Q: The target is a bacterial S-adenosylmethionine decarboxylase proenzyme: MSEEPVDPKDVDTSEHPGPLPNTVVAHLDKSHICVHTYPESHPEGGLCTFRADIEVSTCGVISPLKALNYLIHQLESDIVTMDYRVRGFTRDVNGVKHYIDHEINSIQNFMSEDMKALYHMMDVNVYQENIFHTKMLLKDFDLKHYLFNAKPEALSEEERQRITDLLWKEMQEIYYGRNIPHL

The starting design is a 63-residue minibinder: MTLKEIAEKAGIYSQDEVLTLRQFVQLLDVLISIPDPDELYNRLRKKVYRAIKKAAEIIFGDQ

Modelled complex:
């Protein structure tokens, strides 16, 4: 039974607090897909974030990388962290072993050049073992997309700059995986 | 809509431990169809579900 995201307006307030409605886990034949979403908001101030953790495992003849470019384009995330590992093969009816993605040296090769141009990219790979880790940090952003219902022109220049600096600090800390208190 | 109603609309029964691709796509379609308030997190969640639905069709659709 998969997790159910529900509209809060349609939910009986007497329902229990978990599992969260923003989670879907499905086991397919020899594969699985798992999606967790983690909204964090503070209505009286501070930053709001929305994190999506997506995990896909496939059998040895199905490469998830063919959907990578589409997924990254659609999600439009500020930060992306990707892990890809190939651990096996599929044996056909004649006993012959088939390996997929065995000769790639970076998962960035499965992304379009226009998408890669939007991000600072970093690879940490052990490609001889088909282990790939890629991080992406958006190079630039338009403040209006981060203000929810507020308009940039309703803010003073000082407020716009402060919010921009706060967003960059948050994005960098998430990207580097540590707090950077002097930013 | 309750968890049971969602599963029934997607053709998922309690003994189904493995979903077909069609069942998974239907599950996401049901989740996307649930009315929501005009709230940012619900819109972002649906955006993720739409992206995952298509990604799953790309990955598994020829199998």

How does it sit?

A: All structures and binding outcomes here are model predictions, not laboratory measurements. The binder's third helix lies along the target's strands and the helix bearing Tyr70 and Leu75, while binder Leu19 makes a backbone hydrogen bond with target His27. Below, mutated residues are the binder's and the residues they touch are the target's. Each round is compared with the parent, the best design so far.

Q: What do Ile34Leu and Ile58Tyr do in the first round? Ile34 has no steady contact, while Ile58 rests on Lys66, Ala67 and Tyr70.

A: They are predicted to diminish binding. The pose shifts, Leu34 meets Leu20, and Tyr58 trades Tyr70 for Ile62. A ring may fit poorly against this target helix.

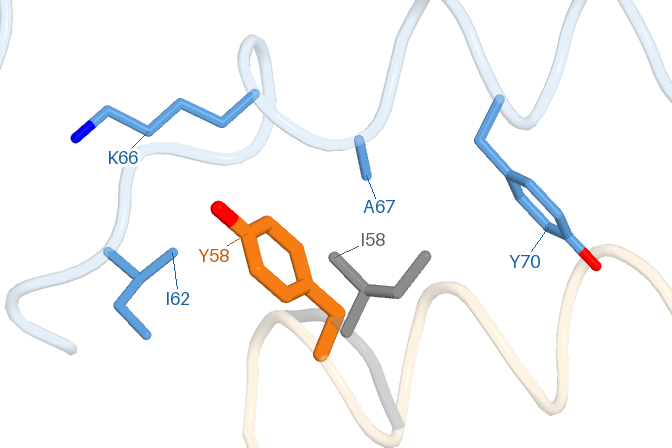
Ile58Tyr near Ile62, Lys66, Ala67 and Tyr70, with the old side chain gray, the new orange and the target blue. The close-ups each come from a single predicted structure, whose polar contacts are dashed; some don't hold up in repeat predictions, and the text doesn't count them.

Q: And Glu8Lys with Ile52Val? Glu8 has no steady partner; Ile52 touches Val35 and Ile54.

A: The pair is predicted to be harmless, though it brings no gain and is not kept. Lys8 stays free, and valine, one carbon smaller, reaches the same hydrophobic partners.

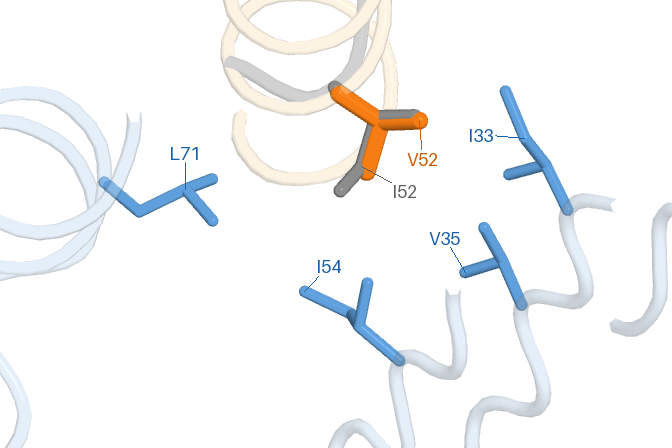
Ile52Val beside Val35 and Ile54.

Q: Tyr49 lies on Val24, and Ala51 on Leu75. What about Tyr49Lys with Ala51Tyr?

A: Predicted binding diminishes sharply, and the model cannot place the binder reliably. Losing an aromatic contact or crowding the target helix could each be responsible.

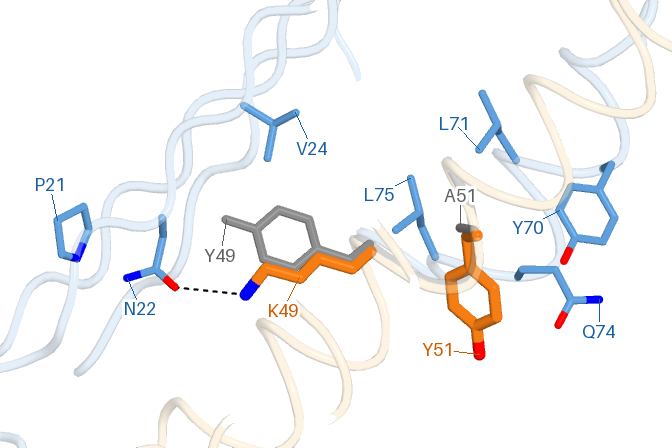
Tyr49Lys and Ala51Tyr with Val24, Tyr70 and Leu75.

Q: Next come Tyr41Ile and Ile58Phe. Tyr41 touches Pro39, Ser41 and Phe50 and hydrogen-bonds to the backbone of Glu40 and Ser41.

A: These are predicted to be harmful. Ile41, lacking the ring and hydroxyl, retains only Pro39. Phe58 loses Tyr70, as Tyr58 did, so both mutations may contribute.

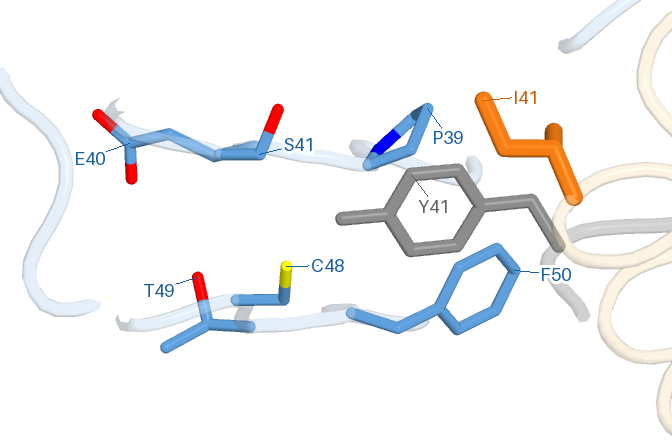
Tyr41Ile near Pro39, Glu40, Ser41 and Phe50.

Q: How do Arg45Ser and Ala56Trp fare? Arg45 leans on Asn22, and Ala56 grazes Ile33.

A: They are predicted to be very harmful, leaving no dependable pose. Tryptophan may be too large for this spot, although serine also gives up arginine's reach.

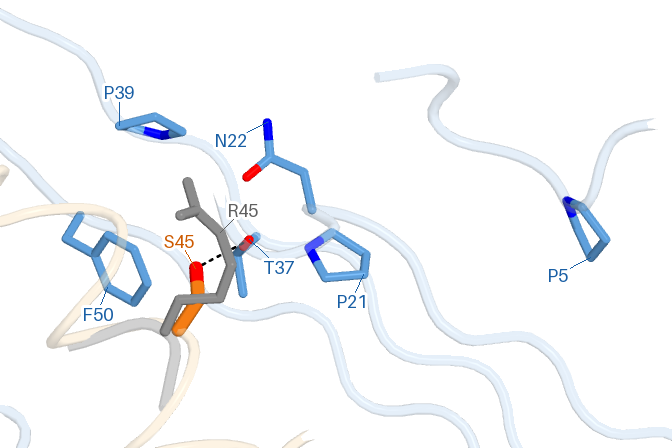
Arg45Ser near Pro21, Asn22 and Phe50.

Q: What about Ile6Lys and Leu31Arg? Ile6 has no lasting contact, and Leu31 brushes Val24.

A: Binding is predicted to diminish. The binder shifts, and neither new residue finds a steady partner. Swapping hydrophobic side chains for charges might disturb the binder's own packing.

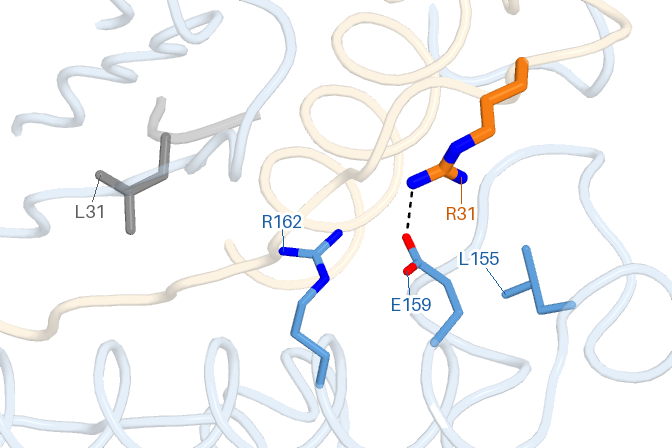
Leu31Arg with Leu155, Glu159 and Arg162, the old binder overlaid on the new pose.

Q: Pro37 has no regular partner, while Ile59 touches Pro64 and Ala67. What of Pro37Tyr with Ile59Gln?

A: Predicted binding is about unchanged, so the parent stays. Tyr37 reaches His16 and Pro17. Gln59 keeps Pro64 and loses Ala67, but hydrogen-bonds to the Ile62 backbone, which may compensate.

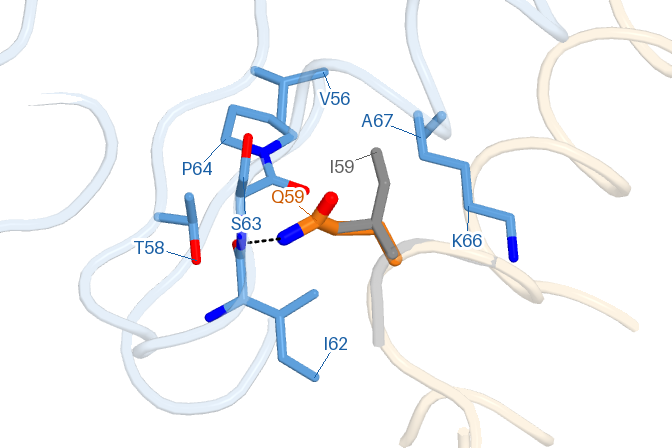
Ile59Gln among Ile62, Pro64 and Ala67.

Q: And Ala7Leu with Leu44Gln? Ala7 makes no steady contact; Leu44 sits on Phe50.

A: This round is predicted to be harmless, and is not carried forward. Leu7 remains unengaged, and Gln44 still meets Phe50, probably through its methylene groups.

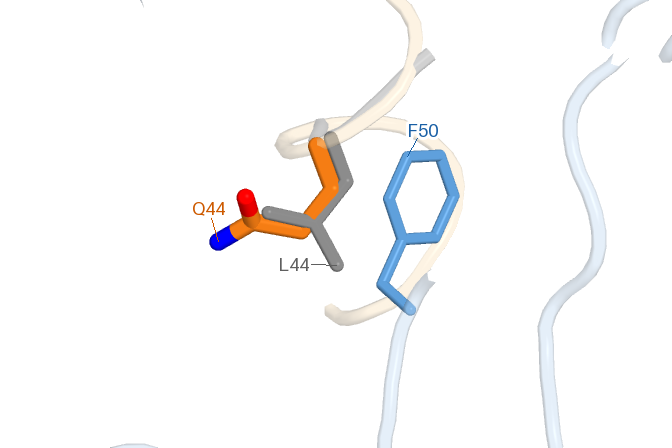
Leu44Gln beside Phe50.

Q: What happens with Tyr13Ala and Leu40Asp? Tyr13 has no stable contact, and Leu40 touches Phe148.

A: They are predicted to boost binding, and this design becomes the parent. Ala13 stays free and Asp40 still touches Phe148, which binder Tyr41 and Leu44 now reach too. Better seating against that ring may help, but neither mutation can be credited alone.

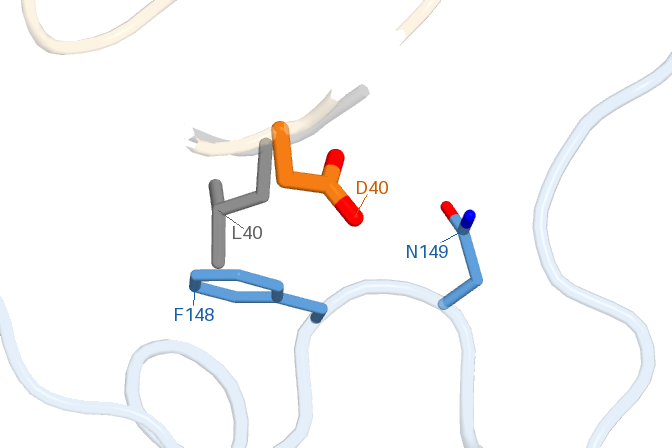
Leu40Asp near Phe148 and Asn149, the old binder overlaid on the new pose.

Q: Now Leu31Tyr with Ile52Val? Leu31 skims Leu20 and Val24, and Ile52 still touches Val35 and Ile54.

A: The pair is predicted to be helpful, and both mutations join the parent. Tyr31 lies against Pro21 and Val24, binder Ile34 and Arg45 also gain Pro21, and Val52 keeps its partners. Aromatic rings stack well on proline, and the earlier round with Ile52Val was neutral, so tyrosine is the likelier cause.

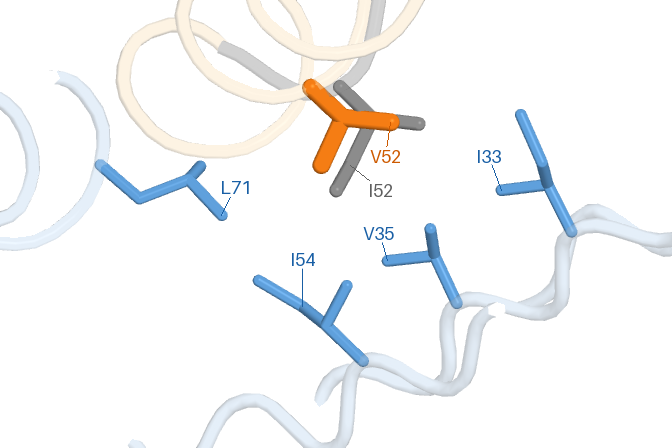
Ile52Val with Ile33, Val35, Ile54 and Leu71.

Q: What about Ala51Gly and Ala56Glu, at the alanines touching Leu75 and grazing Ile33?

A: A large loss of binding is predicted, with no trustworthy placement. Glycine tends to destabilize helices, and glutamate would put a charge beside a hydrophobic strand; either could matter.

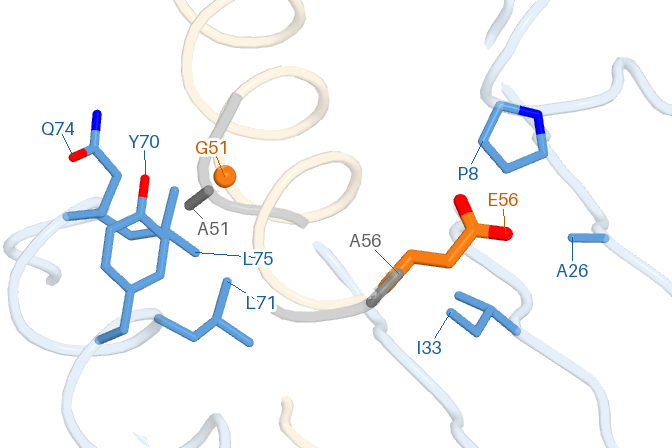
Ala51Gly and Ala56Glu with Ile33 and Leu75.

Q: And Glu17Arg with Phe60Leu? Glu17 brushes His27, while Phe60 nestles among Leu28, Ser31, Ile33, Val56, Thr58 and Ile62.

A: They are predicted to diminish binding greatly. Arg17 still brushes His27, but Leu60 holds no steady contact. That pocket probably needs the larger, flat ring.

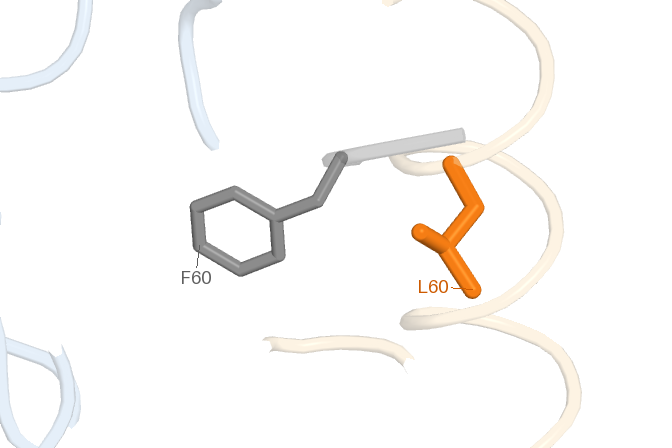
Phe60Leu, the old binder overlaid on the new pose, with no target residue near enough to draw.

Q: Tyr31 covers Pro21 and Val24, and Leu44 now touches Phe50 and Phe148. What do Tyr31Ala and Leu44Gln do?

A: The prediction is that they are harmful. Ala31 scarcely reaches its partners, and Gln44 keeps only Phe50. Glutamine was tolerated before position 44 had Phe148 to lose, so both mutations may cost something here.

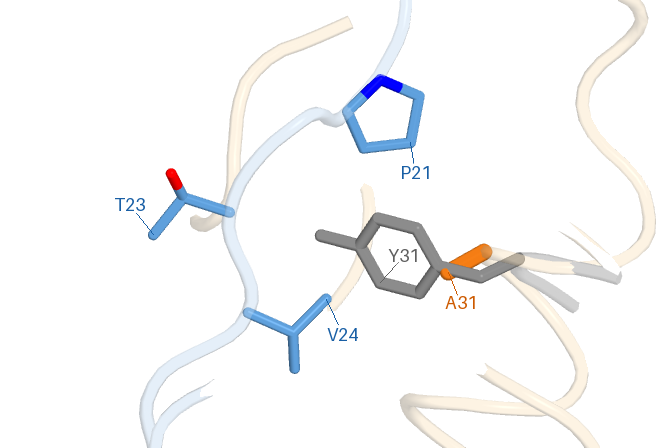
Tyr31Ala near Pro21, Thr23 and Val24.

Q: How about Leu21Tyr and Ala51Lys? Leu21 only grazes Leu28, and Ala51 rests on Leu75.

A: Together they are predicted to diminish binding. Tyr21 has no steady partner. Lys51 touches Tyr70, Gln74 and Leu75 and hydrogen-bonds to Gln74, but binder Val48 loses Leu75. The longer side chain may displace its neighbours despite its own added contacts.

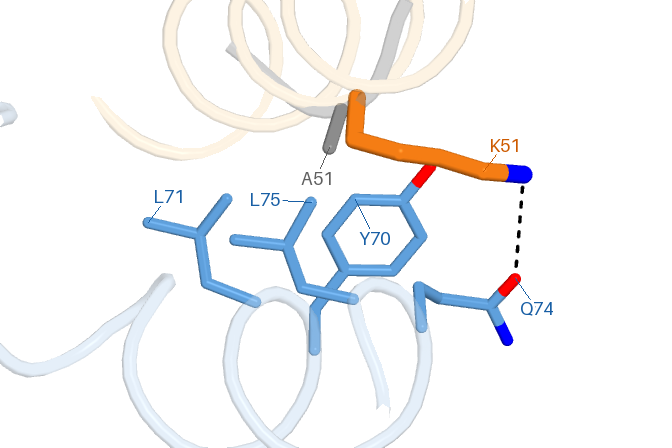
Ala51Lys beside Tyr70, Gln74 and Leu75.

Q: What of Glu8Lys with Leu44Asn, at the free glutamate and the leucine on Phe50 and Phe148?

A: Predicted binding diminishes. Lys8 remains free, Asn44 keeps only Phe50, and binder Tyr41 also loses Phe148. Since Glu8Lys was tolerated earlier, the short, polar asparagine is the likelier cause.

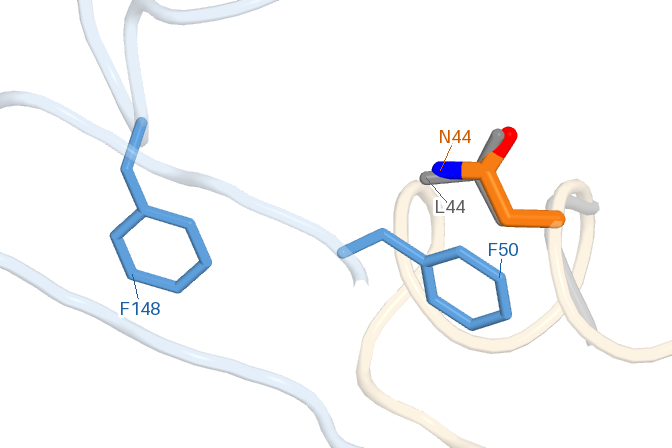
Leu44Asn with Phe50 and Phe148.

Q: And Gln15His with Arg50Leu? Gln15 just reaches Val25, and Arg50 just reaches Tyr70.

A: They are predicted to be harmless, and the parent is retained. His15 brushes Val25 and His27, and Leu50 brushes Tyr70. Such glancing contacts probably contribute little.

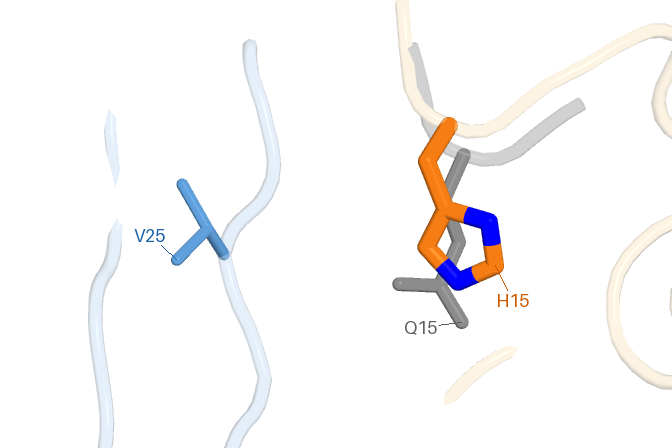
Gln15His near Val25.

Q: What about Leu44Asp and Arg45His? Leu44 touches Phe50 and Phe148, and Arg45 now lies on Pro21 and Phe50.

A: These are predicted to be harmful. Asp44 loses Phe148, and His45 exchanges its partners for Leu20 and Thr37, hydrogen-bonding to the latter. That bond apparently cannot offset poorer packing on the phenylalanines.

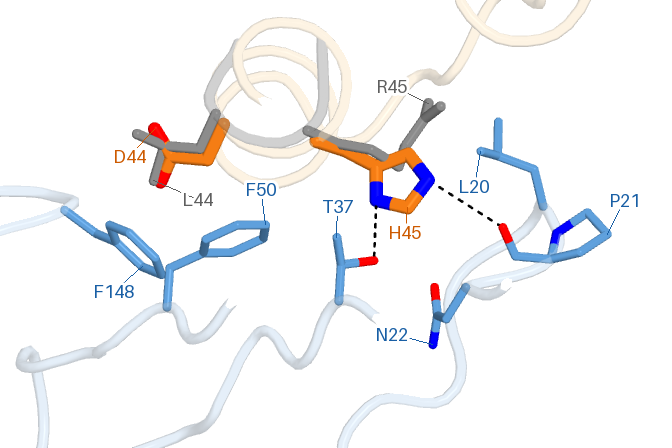
Leu44Asp and Arg45His with Leu20, Thr37, Phe50 and Phe148.

Q: And Met1Gln with Lys47Arg? Met1 grazes Pro19, while Lys47 touches Leu75 and forms a salt bridge with Glu76.

A: Binding is predicted to diminish. Gln1 grazes His16 and Pro19, and Arg47 preserves both of lysine's interactions, so the contacts do not explain the loss.

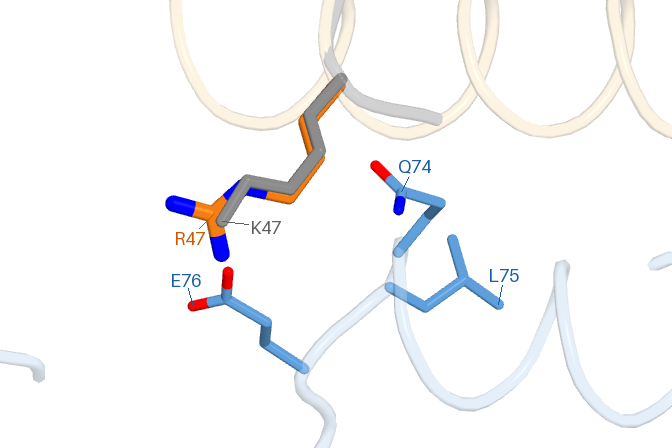
Lys47Arg beside Gln74, Leu75 and Glu76.

Q: Which design is best overall?

A: The one carrying Tyr13Ala, Leu31Tyr, Leu40Asp and Ile52Val. It is predicted to bind far better than the start, with a confidently modelled interface. Its sequence is: MTLKEIAEKAGIASQDEVLTLRQFVQLLDVYISIPDPDEDYNRLRKKVYRAVKKAAEIIFGDQ

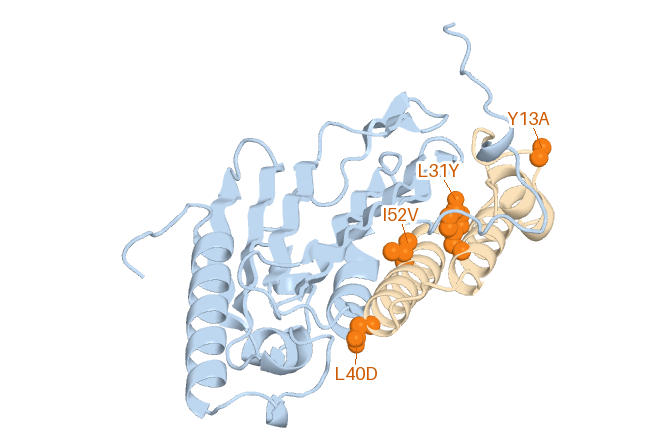
The final complex, target pale blue and binder pale orange, with side chains that differ from the start as orange spheres.

Q: What does this target want from a binder?

A: The predictions favor a largely hydrophobic helix face anchored by binder Phe60, in the pocket around target Leu28, Ile33 and Ile62. Toward the helix's other end, they favor binder Tyr41, Leu44 and Arg45 around target Phe50, with the first two also reaching Phe148. Binder Tyr31 and Tyr49 cover target Pro21 and Val24, and valine or isoleucine at binder position 52 suits target Val35 and Ile54. Along the target helix, the best design keeps binder Ile58 on Tyr70 and Lys47 paired with Glu76.

The mutations came in pairs, so individual lessons remain inferences. The predictions argue against replacing the binder's alanines at 51 and 56, putting rings at 58, shrinking Tyr31, Tyr41 or Phe60, and using polar residues at 44 once it reaches target Phe148.